# Fitting a nanobody to archaeal elongation factor 1-beta

A phenylalanine sits in a loop of elongation factor 1-beta from a Thermoprotei archaeon, offering an aromatic ring on a surface rich in glutamate. Our binder is a nanobody, and we try mutations on whichever design is the current lead. Every structure and every verdict on binding here is computed, and none is measured.

Target: MSGGRVLVVVKVYPESPEVSIEDLIERIKSVLPQNISLEKSEIEEIGFGIKILRAYIVMPEEYEGGTSDIENKLLSTEGVSQIEIEYVTRLPS

Starting nanobody: QVQLQESGGGLVQAGDSLRLSCAASGRIPSNNIVGWFRQAPGKEREFVAASYRPNFAADSVKGRFTISRNNAKNTVYLQMNSLKPEDTAVYYCVAGEREYDDDTGGYTLIEYWGQGTQVTVSS

Numbering is sequential along each chain, not by an antibody scheme, and residues belong to the nanobody unless marked as the target's. The phenylalanine is target F48, initially surrounded by the nanobody's I33, F37, F47, A50, V94 and E111.

## Around target F48 and Y13

Trial 1. What happens with Y52->G, V94->L, A95->G and L109->A? In CDR2, Y52 lies against target Y13 and I46. In CDR3, V94 meets target F48, A95 grazes it, and L109 brushes target G47.

Prediction: The design ranks far worse, with no reliable pose. Losing the tyrosine ring may matter, but there are no contacts to interpret.

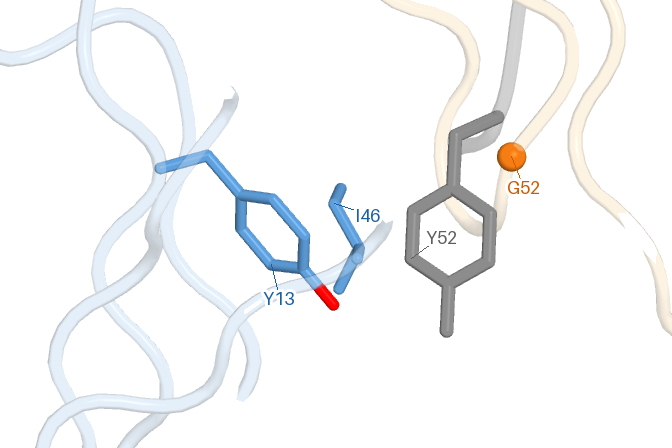
Y52->G, with the old side chain in gray, the new residue in orange and target Y13 and I46 in blue. The close-ups each come from a single predicted structure, whose polar contacts are dashed; the text follows the consensus of the predictions, so the two can differ.

Trial 2. What about Y52->V, D59->E, G96->R and L109->F? Y52 and L109 sit as before, D59 in CDR2 is near the like charge of target E18, and G96 in CDR3 skims target F48.

Prediction: This is expected to be a far weaker binder, again without a dependable pose. Valine may cover too little surface, or arginine may crowd the site.

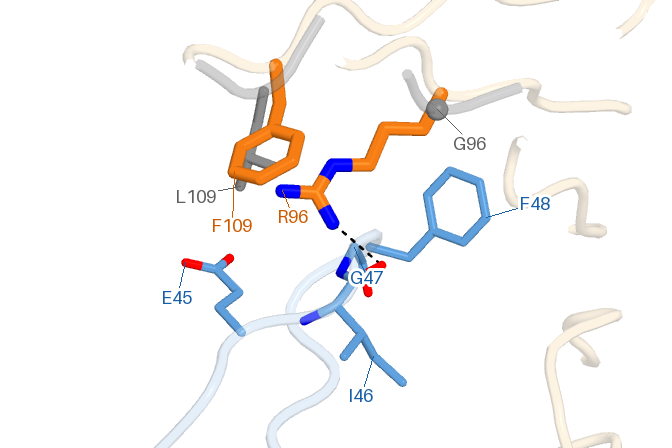
G96->R and L109->F beside target E45 to F48.

Trial 3. How do I33->Y, A50->G, R53->K and P54->S fare? I33 in CDR1 spans target I46, G47 and F48. In CDR2, A50 touches target F48, R53 rests on target Y13 and pairs with target E84, and P54 meets target Y13 and Q82.

Prediction: They rank far worse. Y33 loses target G47, G50 holds no steady contact, K53 lacks the salt bridge, and S54 leaves target Y13. These losses probably outweigh new contacts from E111 and W113 to target F48.

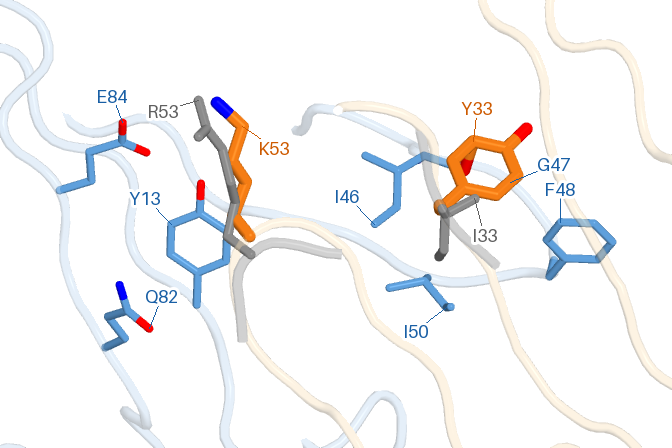
I33->Y and R53->K with target Y13, I46, F48 and E84.

Trial 4. What if I33->F, against the same target loop, accompanies A58->K, where alanine just reaches target E18?

Prediction: We expect a weaker binder. The pose shifts, F33 trades target G47 for target I50, and R53 loses target Y13 and E84. The ring may be too bulky for the original fit.

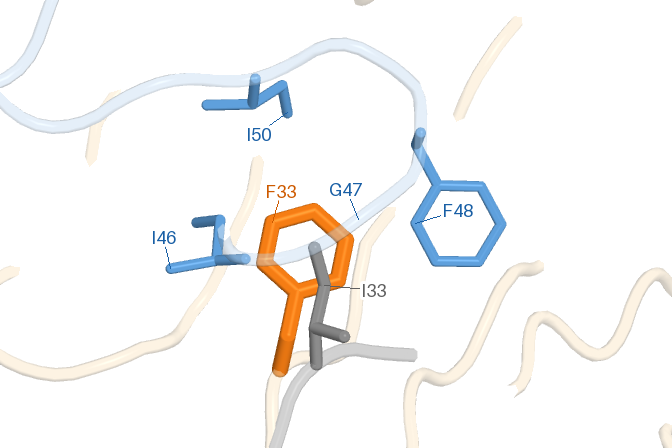
I33->F beside target I46, G47, F48 and I50.

Trial 5. What follows from R53->K and A57->F? R53 contacts target Y13 and E84, while A57 lightly touches target S16, P17 and E18.

Prediction: The pair ranks better and becomes the current lead. K53 keeps the salt bridge to target E84 but nears the positive target K11, and F57 makes only glancing contacts. The contacts do not explain the gain.

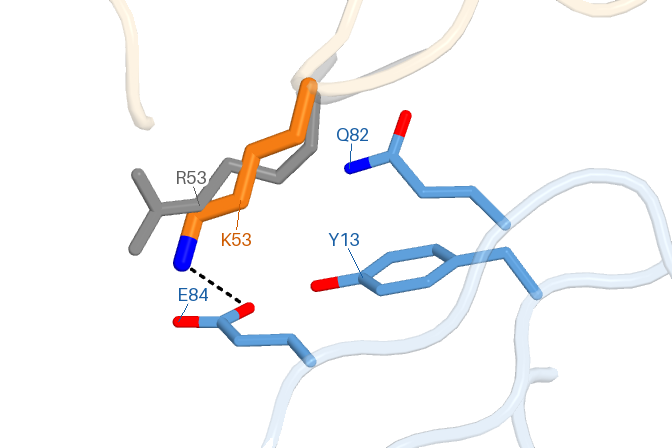
R53->K with target Y13, Q82 and E84.

Trial 6. And I33->L with E111->Y? I33 covers target I46 to F48, and E111 in CDR3 leans on target F48.

Prediction: The ranking is about the same, so the lead stays. Leucine preserves isoleucine's contacts, as suits a similar aliphatic side chain. Y111 adds contact with target G47 and a hydrogen bond to the backbone of target F48, without evident net benefit.

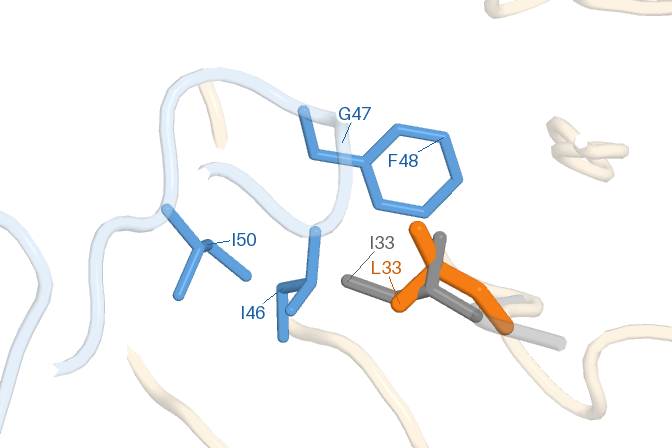
I33->L beside target I46, G47, F48 and I50.

## The target's E15 loop and E45 strand

Trial 7. What comes of P54->A, F56->I, D59->Y and A95->V? P54 meets target Y13 and Q82, and F56 meets target P14, I46 and I50. D59 now hydrogen-bonds to target S16 and presses against target E18, while A95 grazes target F48.

Prediction: This is expected to be a stronger binder, and all four mutations carry forward. Y59 lies across target E15, S16, E18 and V19, with a hydrogen bond to target E15 and a backbone hydrogen bond to target E18. I56 meets target S16 and I50, while A54 and V95 keep the old contacts. Backbone hydrogen bonds also link N55 to target S81, and F57 to target E15 and S16. Removing a negative charge beside this acidic loop plausibly helps, though no mutation is isolated.

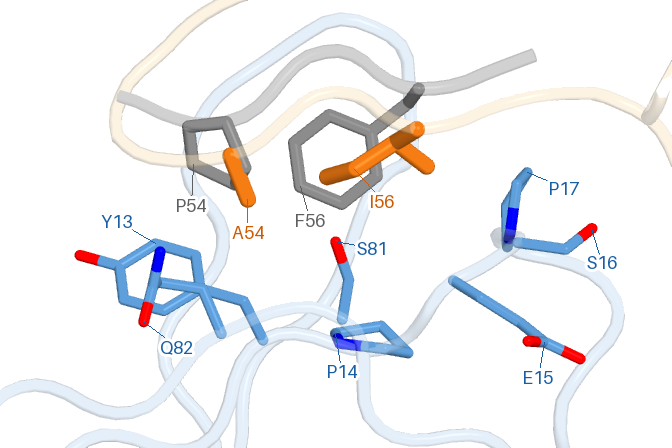
F56->I and P54->A with target Y13 to P17, S81 and Q82.

Trial 8. Where do N55->L and L109->H take us? N55 bonds through its backbone to target S81, and L109 brushes target E45 and G47.

Prediction: The design ranks better and becomes the current lead. L55 keeps the backbone bond, H109 settles against target E45 and I46, and R98 gains a hydrogen bond to the backbone of target E45, though it nears target K11. A closer fit along this strand may be the reason.

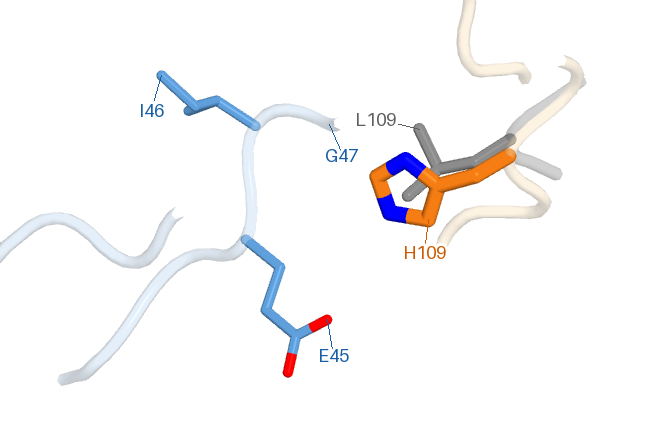
L109->H beside target E45, I46 and G47.

Trial 9. What do F57->I and A58->G do? F57 makes backbone bonds to target E15 and S16, and A58 skims target S16 and E18.

Prediction: They rank worse. Those contacts survive, but framework K62 stops resting on target E15, and K53 approaches target K11. Perhaps glycine's flexibility or the missing ring loosens CDR2.

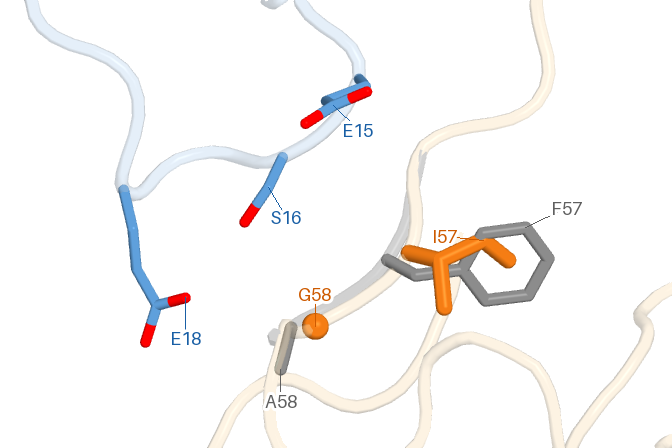
F57->I and A58->G with target E15, S16 and E18.

Trial 10. How about I56->M and Y59->S? I56 touches target S16 and I50, and Y59 covers the target's E15 loop.

Prediction: A weaker binder is expected. M56 reaches target E15, I46 and I50, but S59 offers only a hydrogen bond to target E18. Serine probably cannot replace the ring's broad contact.

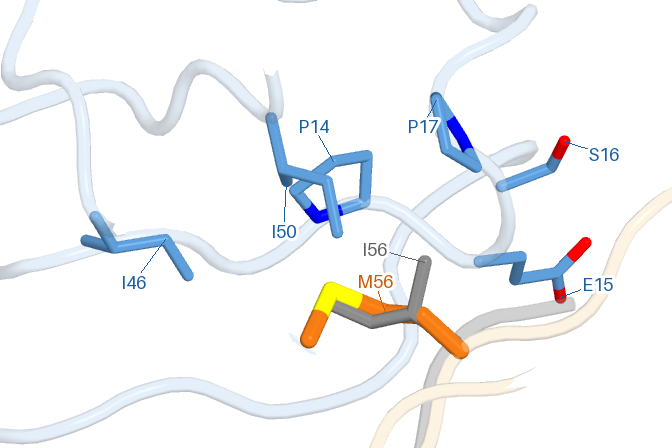
I56->M with target P14 to P17, I46 and I50.

## The target's Y13 face and I46 to F48 stretch

Trial 11. What is the effect of Y52->P and V95->Q? Y52 rests on target Y13 and I46, and V95 grazes target F48.

Prediction: The pair ranks far worse. Both positions keep their partners, but I33 loses target G47 and A50 loses target F48. Proline's constrained backbone or glutamine's polarity may disturb the pocket.

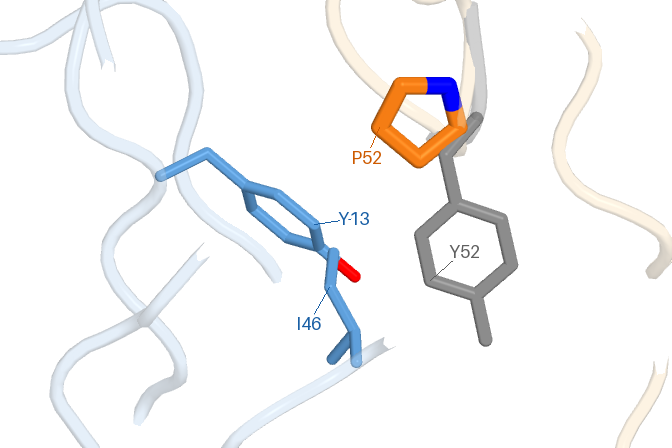
Y52->P beside target Y13 and I46.

Trial 12. What if we combine L55->V, I56->G, A58->D and Y59->F? L55 bonds to target S81, I56 meets target S16 and I50, and A58 skims the target loop that Y59 covers.

Prediction: We expect a far weaker binder. The pose shifts: V55 moves to target Y13 and E84, G56 and D58 make little contact, and F59 touches the loop without hydrogen bonds. Lost packing and an added acid near glutamates could both contribute.

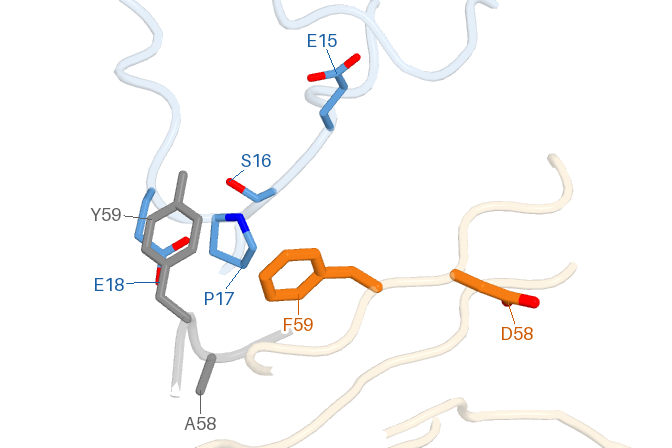
Y59->F and A58->D near target E15 to E18, with the old binder laid onto the new pose.

Trial 13. What of G35->N and A54->E? G35 in CDR1 scarcely reaches target F48, and A54 sits against target Y13 and Q82.

Prediction: This ranks far worse. N35 now contacts target F48, but A50 loses it, and E54 keeps only target Q82. Asparagine may crowd the pocket, and glutamate may suit this acidic surface poorly.

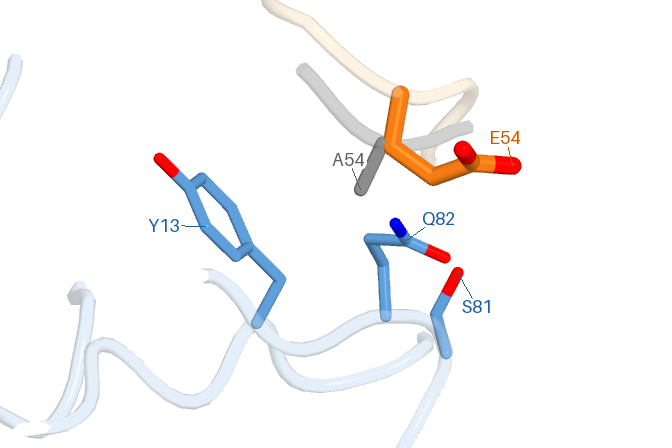
A54->E with target Y13, S81 and Q82.

Trial 14. How do I33->N and V95->I compare with the current lead? I33 spans target I46 to F48, and V95 brushes target F48.

Prediction: They rank worse. N33 hydrogen-bonds to the backbone of target I46 but packs against only target F48, and I95 remains marginal. R98 and H109 lose their contacts with target E45. The polar bond seems a poor trade for hydrophobic coverage.

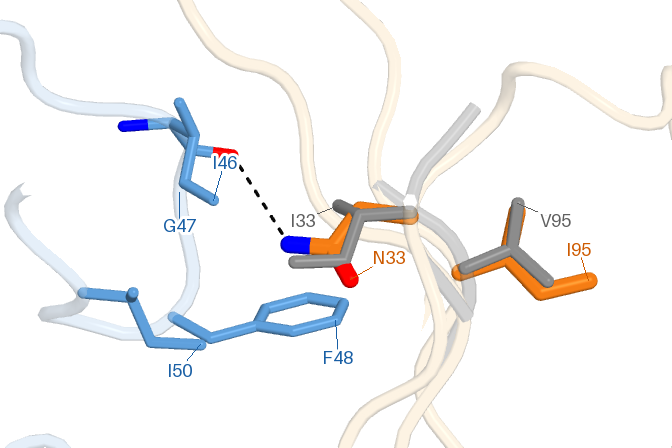
I33->N and V95->I beside target I46, G47, F48 and I50.

Trial 15. What about I33->A with F57->K? I33 covers that same stretch, and F57 bonds through its backbone to target E15 and S16.

Prediction: The result is expected to be a far weaker binder. A33 loses target G47, K57 merely grazes target Q82, and K53 loses its salt bridge. Either mutation might unseat CDR2.

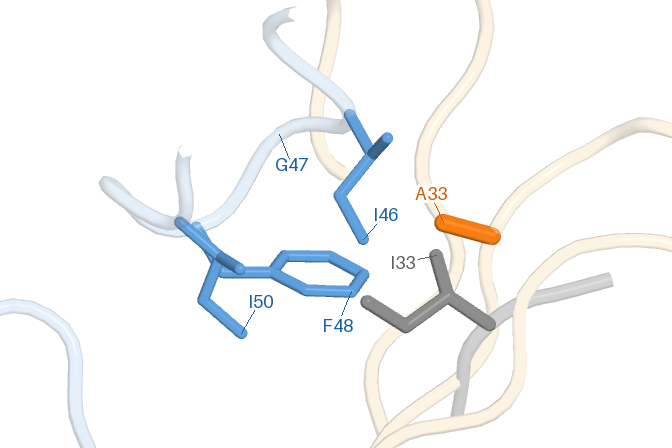
I33->A beside target I46, G47, F48 and I50.

## The polar edges of the site

Trial 16. What happens with A58->L, Y59->D, R98->K and E111->Y? A58 skims the target's E15 loop and Y59 covers it. R98 forms a salt bridge with target E44 and bonds to target E45, while E111 touches target F48.

Prediction: The combination ranks worse. D59 keeps some hydrogen bonding but faces the like charge of target E18, and K98 hardly reaches target E44. L58 adds little, and Y111's new backbone bond to target F48 apparently cannot compensate.

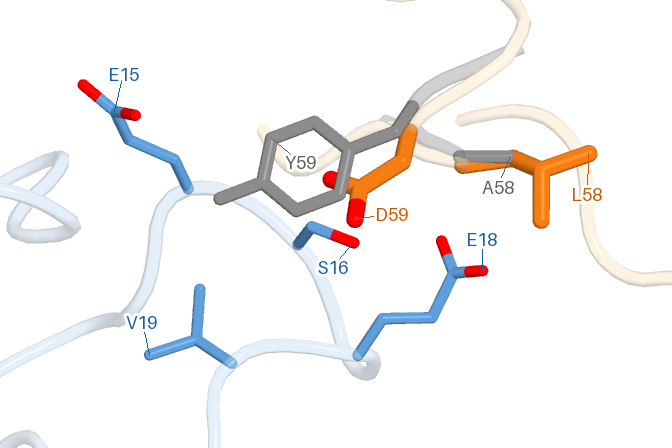
Y59->D and A58->L with target E15, S16, E18 and V19.

Trial 17. And if Y59->D, on that same loop, comes with G96->S, where glycine grazes target F48?

Prediction: A weaker binder is expected. S96 makes fuller contact with target F48, but D59 gives up target E15 and V19 and sits beside target E18. Repulsion and lost ring contact are likely causes.

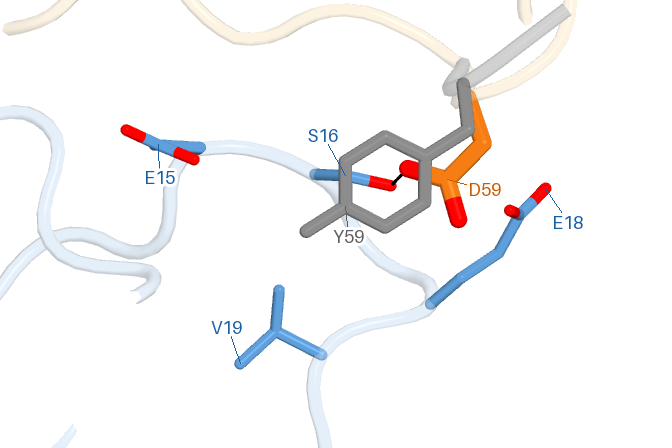
Y59->D with target E15, S16, E18 and V19.

Trial 18. What do L55->F and A58->S bring? L55 bonds to target S81, and A58 lightly touches target S16 and E18.

Prediction: The design ranks about level, and the lead stays. The contacts are unchanged, plausibly because position 55 works through its backbone.

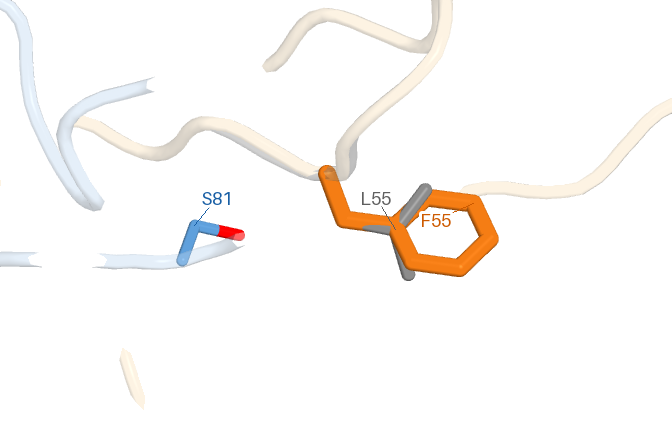
L55->F beside target S81.

## The whole interface

The best design comes from trial 8 and ranks far better than the start. It carries R53->K, P54->A, N55->L, F56->I, A57->F, D59->Y and L109->H.

Final nanobody: QVQLQESGGGLVQAGDSLRLSCAASGRIPSNNIVGWFRQAPGKEREFVAASYKALIFAYSVKGRFTISRNNAKNTVYLQMNSLKPEDTAVYYCVVGEREYDDDTGGYTHIEYWGQGTQVTVSS

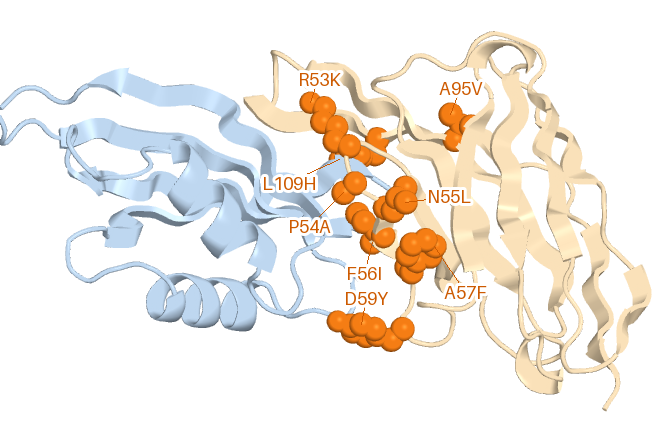
The final complex, with the target in pale blue, the binder in pale orange and the changed side chains as orange spheres.

So what does this target want? Because mutations come in groups, each preference is an inference. Around target F48, the predictions favor a largely hydrophobic pocket built from I33, F37, A50 and V94, with E111 alongside. Position 33 suits isoleucine or leucine, while designs with aromatic, polar or tiny replacements rank worse. On the target's Y13 face, they favor keeping Y52, a positive side chain at 53 for target E84, and a compact nonpolar one at 54.

Along the target's acidic E15 loop, the predictions favor tyrosine at 59 for both surface contact and hydrogen bonding, supported by aliphatic I56, the backbone of F57 and a salt bridge from K62. Along target E44 to I46, they favor arginine at 98 and histidine at 109. They argue against acids at 54, 58 or 59, new glycines in CDR2, and extra contact with target F48 that comes at the expense of the packing around it.